Student: The target is a DUF600 family protein from an Anaerolineae bacterium.

Target sequence: MMSERGFFDLTDTPTEEIYQVIGQFIAGAIPEAWLSATAYAEIEEEDHGLTFGVYVPAVAPDSIRDFAAGAELYLAFDELRRRLRKPGQVPWVKAQFTVQRDGRFDLEFTYPEDA

Starting antibody Fv, numbered sequentially along each chain: VH: QVQLVQSGAEVKKPGSSVKVSCKASGGTLSTNTVSWVRQAPGQGLEWMGGILTLTGKTNYAQKFQGRVTITADESTSTAYMELSSLRSEDTAVYYCARQGFSLRGSEDDEGDLEIIWGQGTTVTVSS VL: QSALTQPASVSASPGQSITISCTGTSSDVGGDDYVSWYQQHPGKAPKLLIFDVSERPSGVSHRFSGSKSGNTASLTISGLQAEDEADYYCASLYDLLNYVFGTGTKVTVL

Backbone model:
Amino acid sequence: MMSERGFFDLTDTPTEEIYQVIGQFIAGAIPEAWLSATAYAEIEEEDHGLTFGVYVPAVAPDSIRDFAAGAELYLAFDELRRRLRKPGQVPWVKAQFTVQRDGRFDLEFTYPEDA
Amino acid sequence: QVQLVQSGAEVKKPGSSVKVSCKASGGTLSTNTVSWVRQAPGQGLEWMGGILTLTGKTNYAQKFQGRVTITADESTSTAYMELSSLRSEDTAVYYCARQGFSLRGSEDDEGDLEIIWGQGTTVTVSS
Amino acid sequence: QSALTQPASVSASPGQSITISCTGTSSDVGGDDYVSWYQQHPGKAPKLLIFDVSERPSGVSHRFSGSKSGNTASLTISGLQAEDEADYYCASLYDLLNYVFGTGTKVTVL
Repeated sequence: MMSERGFFDLTDTPTEEIYQVIGQFIAGAIPEAWLSATAYAEIEEEDHGLTFGVYVPAVAPDSIRDFAAGAELYLAFDELRRRLRKPGQVPWVKAQFTVQRDGRFDLEFTYPEDA
Repeated sequence: QVQLVQSGAEVKKPGSSVKVSCKASGGTLSTNTVSWVRQAPGQGLEWMGGILTLTGKTNYAQKFQGRVTITADESTSTAYMELSSLRSEDTAVYYCARQGFSLRGSEDDEGDLEIIWGQGTTVTVSS
Repeated sequence: QSALTQPASVSASPGQSITISCTGTSSDVGGDDYVSWYQQHPGKAPKLLIFDVSERPSGVSHRFSGSKSGNTASLTISGLQAEDEADYYCASLYDLLNYVFGTGTKVTVL
């Protein structure tokens, strides 16, 4: 994932591998055993976006805790947003990536008219 | 068509260390998790630890904590497991296994969970 | 630390059904739906048969099914065939970096 320039750069990364990047940075950010986790991205056209995440800890399955979403998660969602945008199509403004502890995930997008 | 190819068999003396390699062929390790699992002769499977190959985060089974080190090298698509202070009880076949993140199916496609295993590396610890 | 408990062996005749139990605790088997089953023939690496308690990967026969009740997961092999003679392991996954395997069950086809 490192480019020649030494930055985290996903420009040449296949879309399917970007999903793996997201999953790994979610799992890597959680400091304890967990059952499920969700990363949220909110990216607007004129502002920088924001990413944040929550997880269900294995020790307390009825609770939800926050994890620190790093810049790599933001960049991965931003690349998906750029890559999945078709000419004339409005890009999504919200995404959520929900992963289970076995690595299976669901991905949802919200568009401006659906929000 | 991703295959995991492990380094060859090793014969080691008690007290020494072994480092087993696990190389992805026909694909990459950089976007997967890799686990190391061993099996002593006539015994069951024993999980030793694993690594998130992109972030470098590891976790080890308590039994091996302090003796095992798992690493990954993205540039060569290779994961490594090093076990130190070897004893005769460490005689086993050592497997690497890789698993990725799978999109959950939204229709009848349940979204396969694929685990790919290396061929195993026999480590014999004898005096 | 604790391995999941399986019977050491199970045997049956071709065409019969067998069930292999896998008993853990509320923190592994009973806590969620993340139990898997592996088949291992002699000299071979394990093969995934069942994940998430009851899901079959592509290419795995419908003769293999999985279920869970409380702290016990079960693998059922229906229509037993000679090639089903192997060792079977359950495993519980806590989070991509935490596994525990069962003690293993040798299946003998009579």

Tutor: Every structure and outcome here is a model's prediction, not an experimental measurement.

Student: The first step is Asp52→Gln in light-chain CDR2, where Asp forms a salt bridge with target Arg104 but lies near target Asp102. Does the variant bind worse?

Tutor: No, it is predicted to be equivalent, so the parent sequence stays. Gln hydrogen-bonds to Arg104. Losing the charge probably removes attraction and repulsion together.

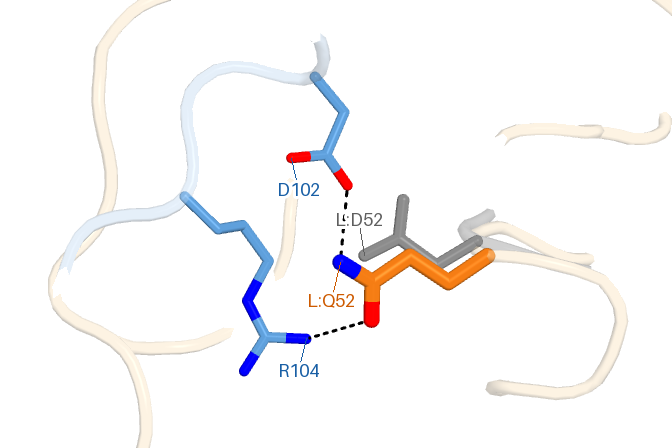
Light-chain Asp52→Gln beside target Asp102 and Arg104, with the old side chain gray, the new one orange and target residues blue. Each close-up shows one of several predicted models, with close polar atoms joined by dashes; some don't hold up in repeat predictions, and the text doesn't count them.

Student: Leu103 in heavy-chain CDR3 rests against target Phe105. Does Leu103→Lys improve binding?

Tutor: Yes, in the predictions, and this becomes the parent sequence. Lys touches both Phe105 and target Tyr19, suggesting that its longer side chain bridges the rings. Heavy-chain Ser30 also gains a hydrogen bond to target Glu17.

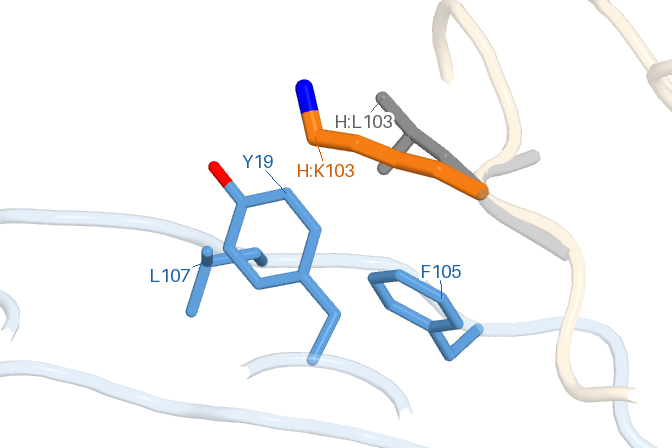
Heavy-chain Leu103→Lys with target Tyr19, Phe105 and Leu107.

Student: Besides that Ser30 bond, the heavy chain has Phe101 nestled among target Gln20, Gly23, Gln24, Val99, Gly103 and Phe105. Do Ser30→Gly and Phe101→Tyr make a better binder?

Tutor: No, a worse one is predicted. Tyr keeps those neighbors and hydrogen-bonds to the Gly23 backbone, while Gly loses Glu17. The lost bond or a hydroxyl in a snug pocket could be responsible.

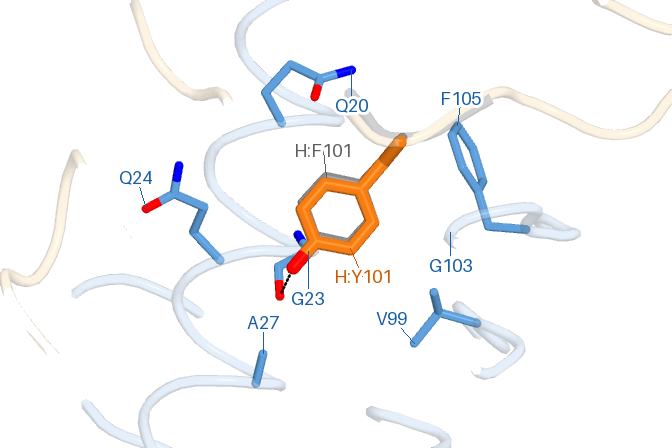
Heavy-chain Phe101→Tyr among target Gln20, Gly23, Gln24, Val99 and Phe105.

Student: Leu52 in heavy-chain CDR2 touches target Gln24 and Ala27, and heavy-chain Ser102 pairs backbones with target Gly103 and Phe105. Are Leu52→Arg and Ser102→Asp tolerated without losing affinity?

Tutor: No, predicted affinity falls sharply. Asp preserves the pairing, but Arg keeps only Ala27, and heavy-chain contacts with target Glu17 disappear. Either new charge may be awkward in such close quarters.

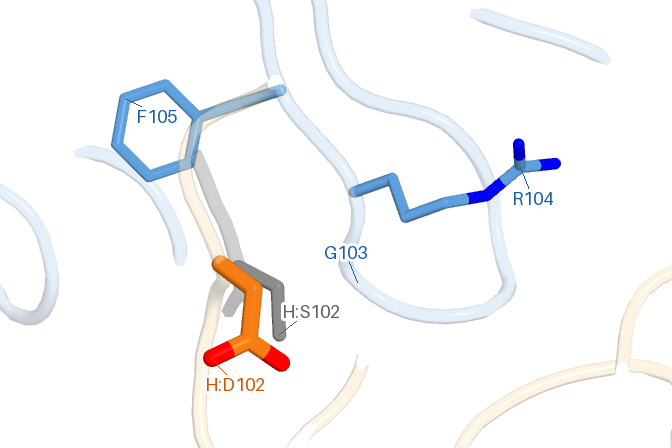
Heavy-chain Ser102→Asp beside target Gly103, Arg104 and Phe105.

Student: In light-chain CDR3, Ser92 has no stable contact and Tyr94 grazes target Trp34, Leu35 and Arg101. Is binding worse with Ser92→Asp and Tyr94→Asn?

Tutor: No, it is computed to be about equal, and neither is kept. Asp makes no lasting contact, and Asn bonds to Arg101 through its backbone. That gain may offset losses elsewhere, including contacts with target Glu17.

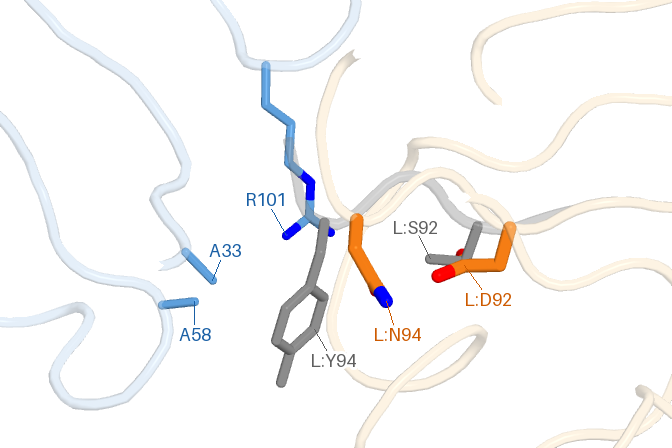
Light-chain Ser92→Asp and Tyr94→Asn with target Ala33, Ala58 and Arg101.

Student: Back to heavy-chain Ser30, bonded to target Glu17, and Phe101 in its pocket. Do Ser30→Thr and Phe101→Asn improve binding?

Tutor: No, modelled binding is far worse. Thr loses Glu17. Asn adds hydrogen bonds to target Gln20 and the Tyr19 backbone, but gives up Gly23, Gln24 and Val99. A small polar group probably fills the pocket poorly, though the replacements' effects cannot be separated.

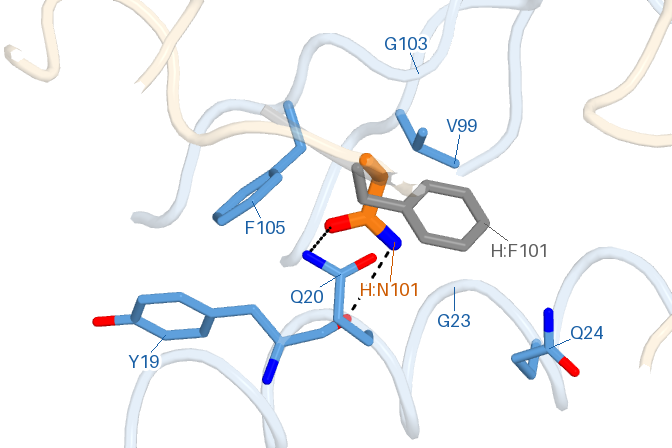
Heavy-chain Phe101→Asn among target Tyr19, Gln20, Gly23, Gln24 and Val99.

Student: Heavy-chain Leu54 lies against target Met1, Val21, Gln24 and Phe25, and heavy-chain Leu113 against target Arg104. Do Leu54→Ile and Leu113→Glu give a better binder?

Tutor: No, the prediction is a worse one. Ile retains Leu's contacts, whereas Glu makes no steady contact despite being opposite in charge to Arg104. Lost packing there is a plausible cause, but the heavy-chain bond to target Glu17 also goes.

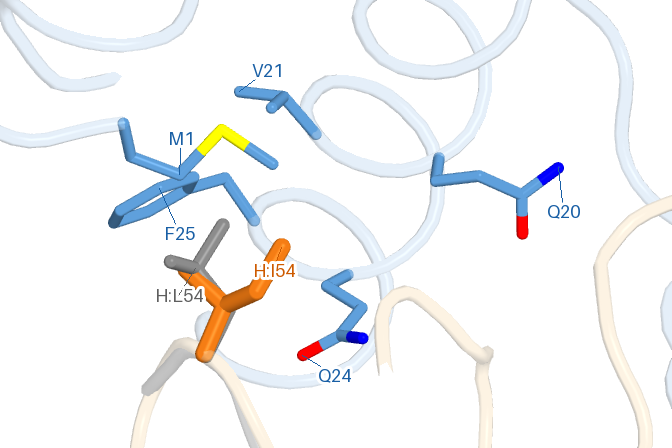
Heavy-chain Leu54→Ile against target Met1, Val21, Gln24 and Phe25.

Student: Heavy-chain Glu110 holds target Arg104 by a salt bridge and a backbone hydrogen bond, while Asp33 in light-chain CDR1 has no steady partner. Are Glu110→Asp and Asp33→Ala tolerated?

Tutor: Yes, predicted affinity even improves, and both enter the parent sequence. Asp110 keeps only the backbone bond, Ala33 brushes target Arg101, and light-chain Tyr34 gains a hydrogen bond to target Asp102. Removing the light-chain charge may help that loop settle, but neither replacement is tested alone.

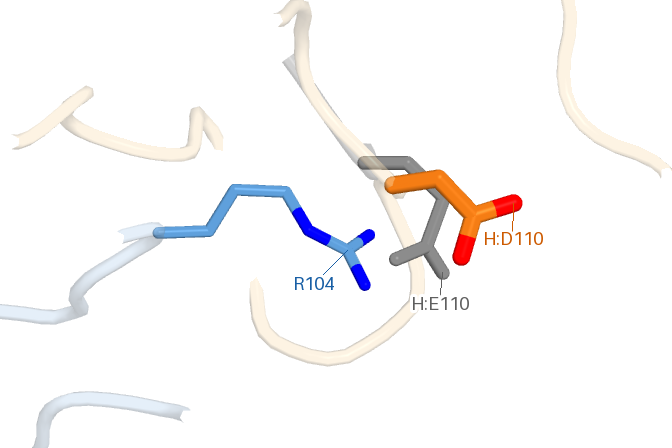
Heavy-chain Glu110→Asp beside target Arg104.

Student: Heavy-chain Ser102 still pairs with target Gly103 and Phe105, and light-chain Val29 has no regular contact. Is a variant with Ser102→Thr and Val29→Leu worse?

Tutor: No, it is predicted to be equivalent, and the parent sequence stands. Leu stays off the interface and Thr keeps the pairing, presumably because those bonds use only its backbone.

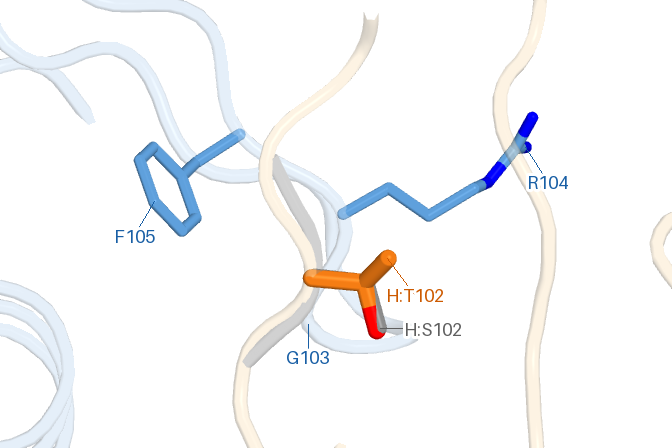
Heavy-chain Ser102→Thr with target Gly103, Arg104 and Phe105.

Student: Heavy-chain Gly111 has no stable target contact. Does Gly111→Ser improve binding?

Tutor: No, the computed effect is roughly neutral. Ser finds no partner either, and neighboring Asp110 loses its backbone bond to target Arg104, apparently at little cost.

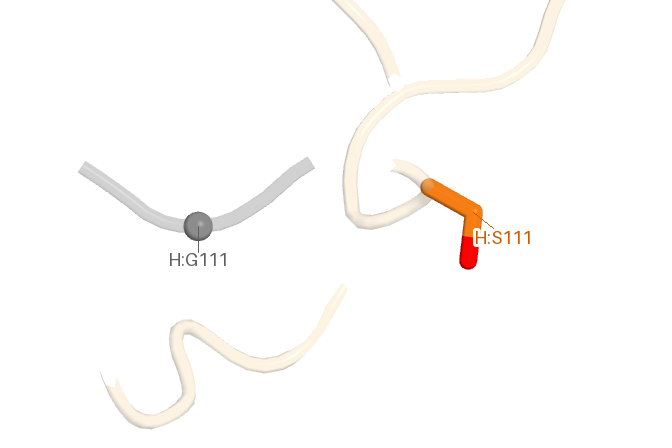
Heavy-chain Gly111→Ser, with the old binder laid onto the new pose and no target residue close enough to draw.

Student: Does combining heavy-chain Ser102→Thr, at the backbone pairing, with Gly111→Ser, off the interface, make a better binder?

Tutor: No, it is predicted to be no different, so neither carries forward. The pairing persists and light-chain Leu93 gains a backbone bond to target Arg101, perhaps balancing the one Asp110 again loses.

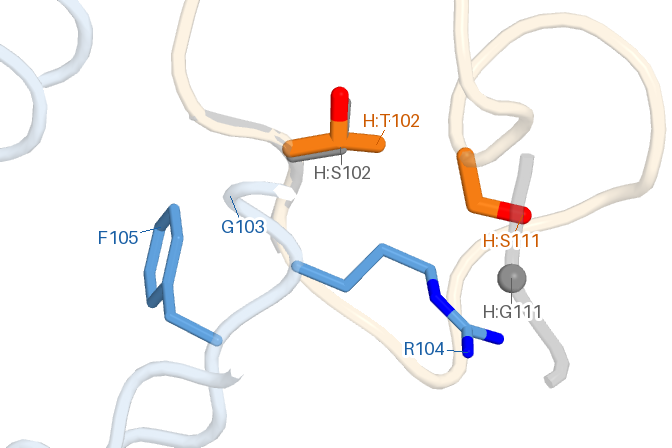
Heavy-chain Ser102→Thr and Gly111→Ser with target Gly103, Arg104 and Phe105.

Student: Light-chain Tyr94 now leans on target Ala58. Is Tyr94→Leu tolerated?

Tutor: Yes, with predicted affinity unchanged, and the parent sequence keeps Tyr. Leu only skims target Ala33, Trp34 and Arg101. Together with the Asn variant, this suggests the ring is dispensable.

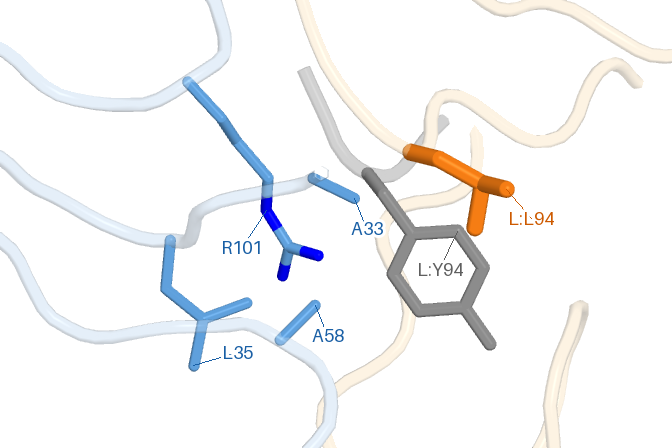
Light-chain Tyr94→Leu near target Ala33, Leu35, Ala58 and Arg101.

Student: Heavy-chain Thr33 grazes target Gln24, and light-chain Asp95 sits against target Ala33 and Trp34. Is binding worse with Thr33→Ile and Asp95→Ser?

Tutor: No, it is predicted to be better, and both join the parent sequence. Ile remains marginal, while Ser keeps Ala33 and hydrogen-bonds to the Trp34 backbone. Light-chain Leu96 also gains contact with Trp34. A small, neutral side chain may seat this loop better, though Ile could contribute.

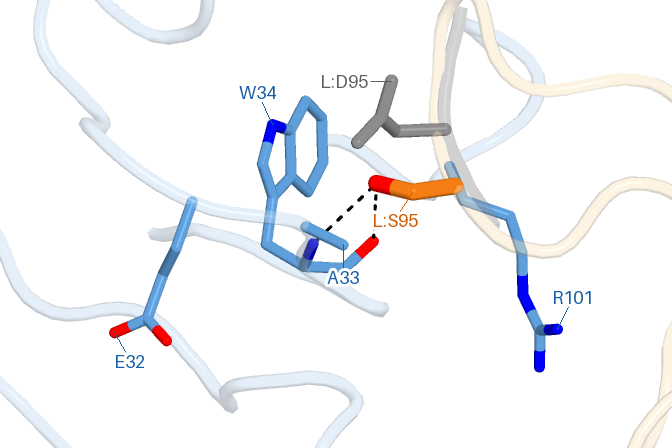
Light-chain Asp95→Ser beside target Glu32, Ala33, Trp34 and Arg101.

Student: Heavy-chain Lys103 spans target Tyr19 and Phe105. Light-chain Leu96 touches target Trp34 and Arg101, pairing backbones with the latter. Do Lys103→Val and Leu96→Ser improve binding?

Tutor: No, predicted binding is much worse. Val touches Phe105 but not Tyr19. Ser keeps the pairing and adds a hydrogen bond to the Arg101 backbone, but loses Leu's packing. Both shorter side chains probably leave gaps.

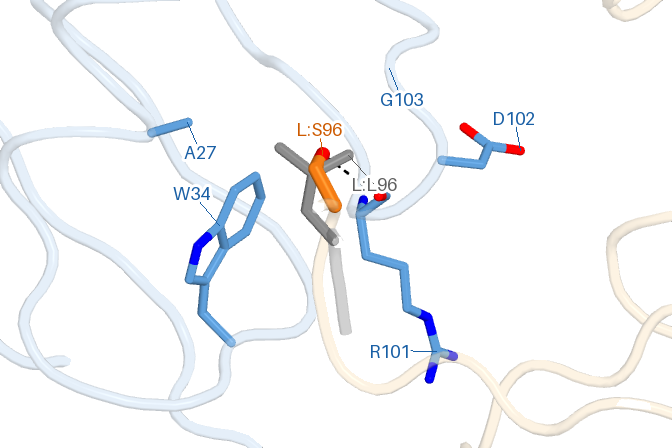
Light-chain Leu96→Ser with target Ala27, Trp34, Arg101 and Asp102.

Student: Light-chain Ser95 touches target Ala33 and bonds to the Trp34 backbone. Does Ser95→Arg make a better binder?

Tutor: No, a worse one in the model. Arg keeps Ala33 but loses the hydrogen bond, which suggests that Ser's short hydroxyl suits this spot.

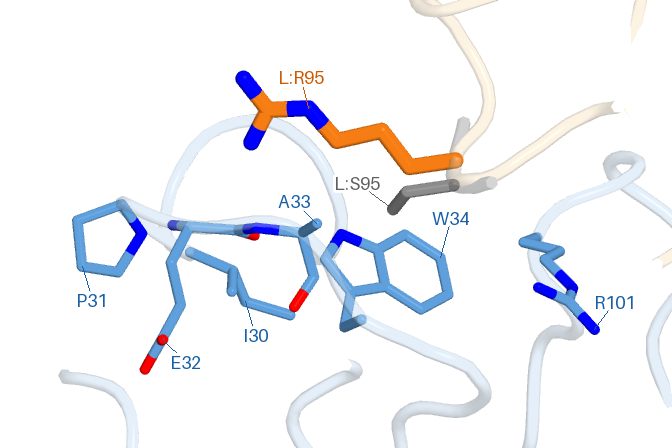
Light-chain Ser95→Arg near target Glu32, Ala33, Trp34 and Arg101.

Student: Which design is best overall, and what does this target want?

Tutor: The best carries heavy-chain Thr33→Ile, Leu103→Lys and Glu110→Asp with light-chain Asp33→Ala and Asp95→Ser. It has a confidently modelled interface and is predicted to bind far better than the start.

Its sequence is: VH: QVQLVQSGAEVKKPGSSVKVSCKASGGTLSTNIVSWVRQAPGQGLEWMGGILTLTGKTNYAQKFQGRVTITADESTSTAYMELSSLRSEDTAVYYCARQGFSKRGSEDDDGDLEIIWGQGTTVTVSS VL: QSALTQPASVSASPGQSITISCTGTSSDVGGDAYVSWYQQHPGKAPKLLIFDVSERPSGVSHRFSGSKSGNTASLTISGLQAEDEADYYCASLYSLLNYVFGTGTKVTVL

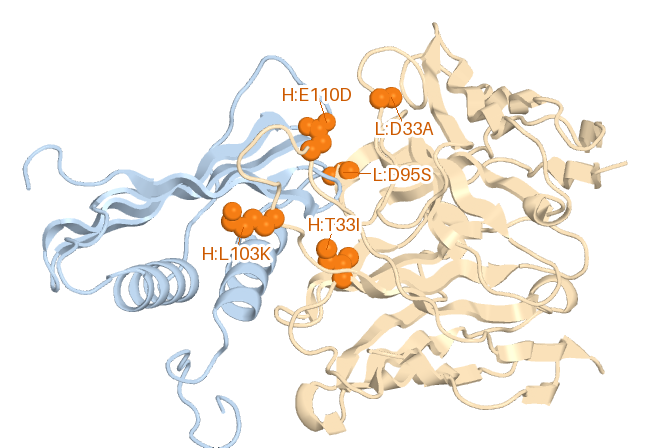
The whole final complex, with the target pale blue, the binder pale orange and side chains that differ from the start as orange spheres.

Tutor: The predictions favor a heavy-chain CDR3 that pairs backbones with the target's Gly103–Phe105 strand. It carries Phe101 in the pocket between strand and helix, Ser or Thr at 102, a long Lys103 reaching target Tyr19, and Arg104 in a salt bridge with target Asp106. The best design also keeps heavy-chain Leu52 and Leu54 against the helix, and Leu113 against target Arg104.

On the light chain, they favor a small, polar Ser95 at the target's Trp34 backbone and a hydrophobic Leu96 against target Trp34 and Arg101. Light-chain 52 and 94 and heavy-chain 111 look permissive.

They disfavor Arg at light-chain 95. On evidence from paired replacements only, they also argue against polar groups in the heavy-chain Phe101 pocket, new charges at heavy-chain 52, 102 or 113, and trading close packing for extra hydrogen bonds.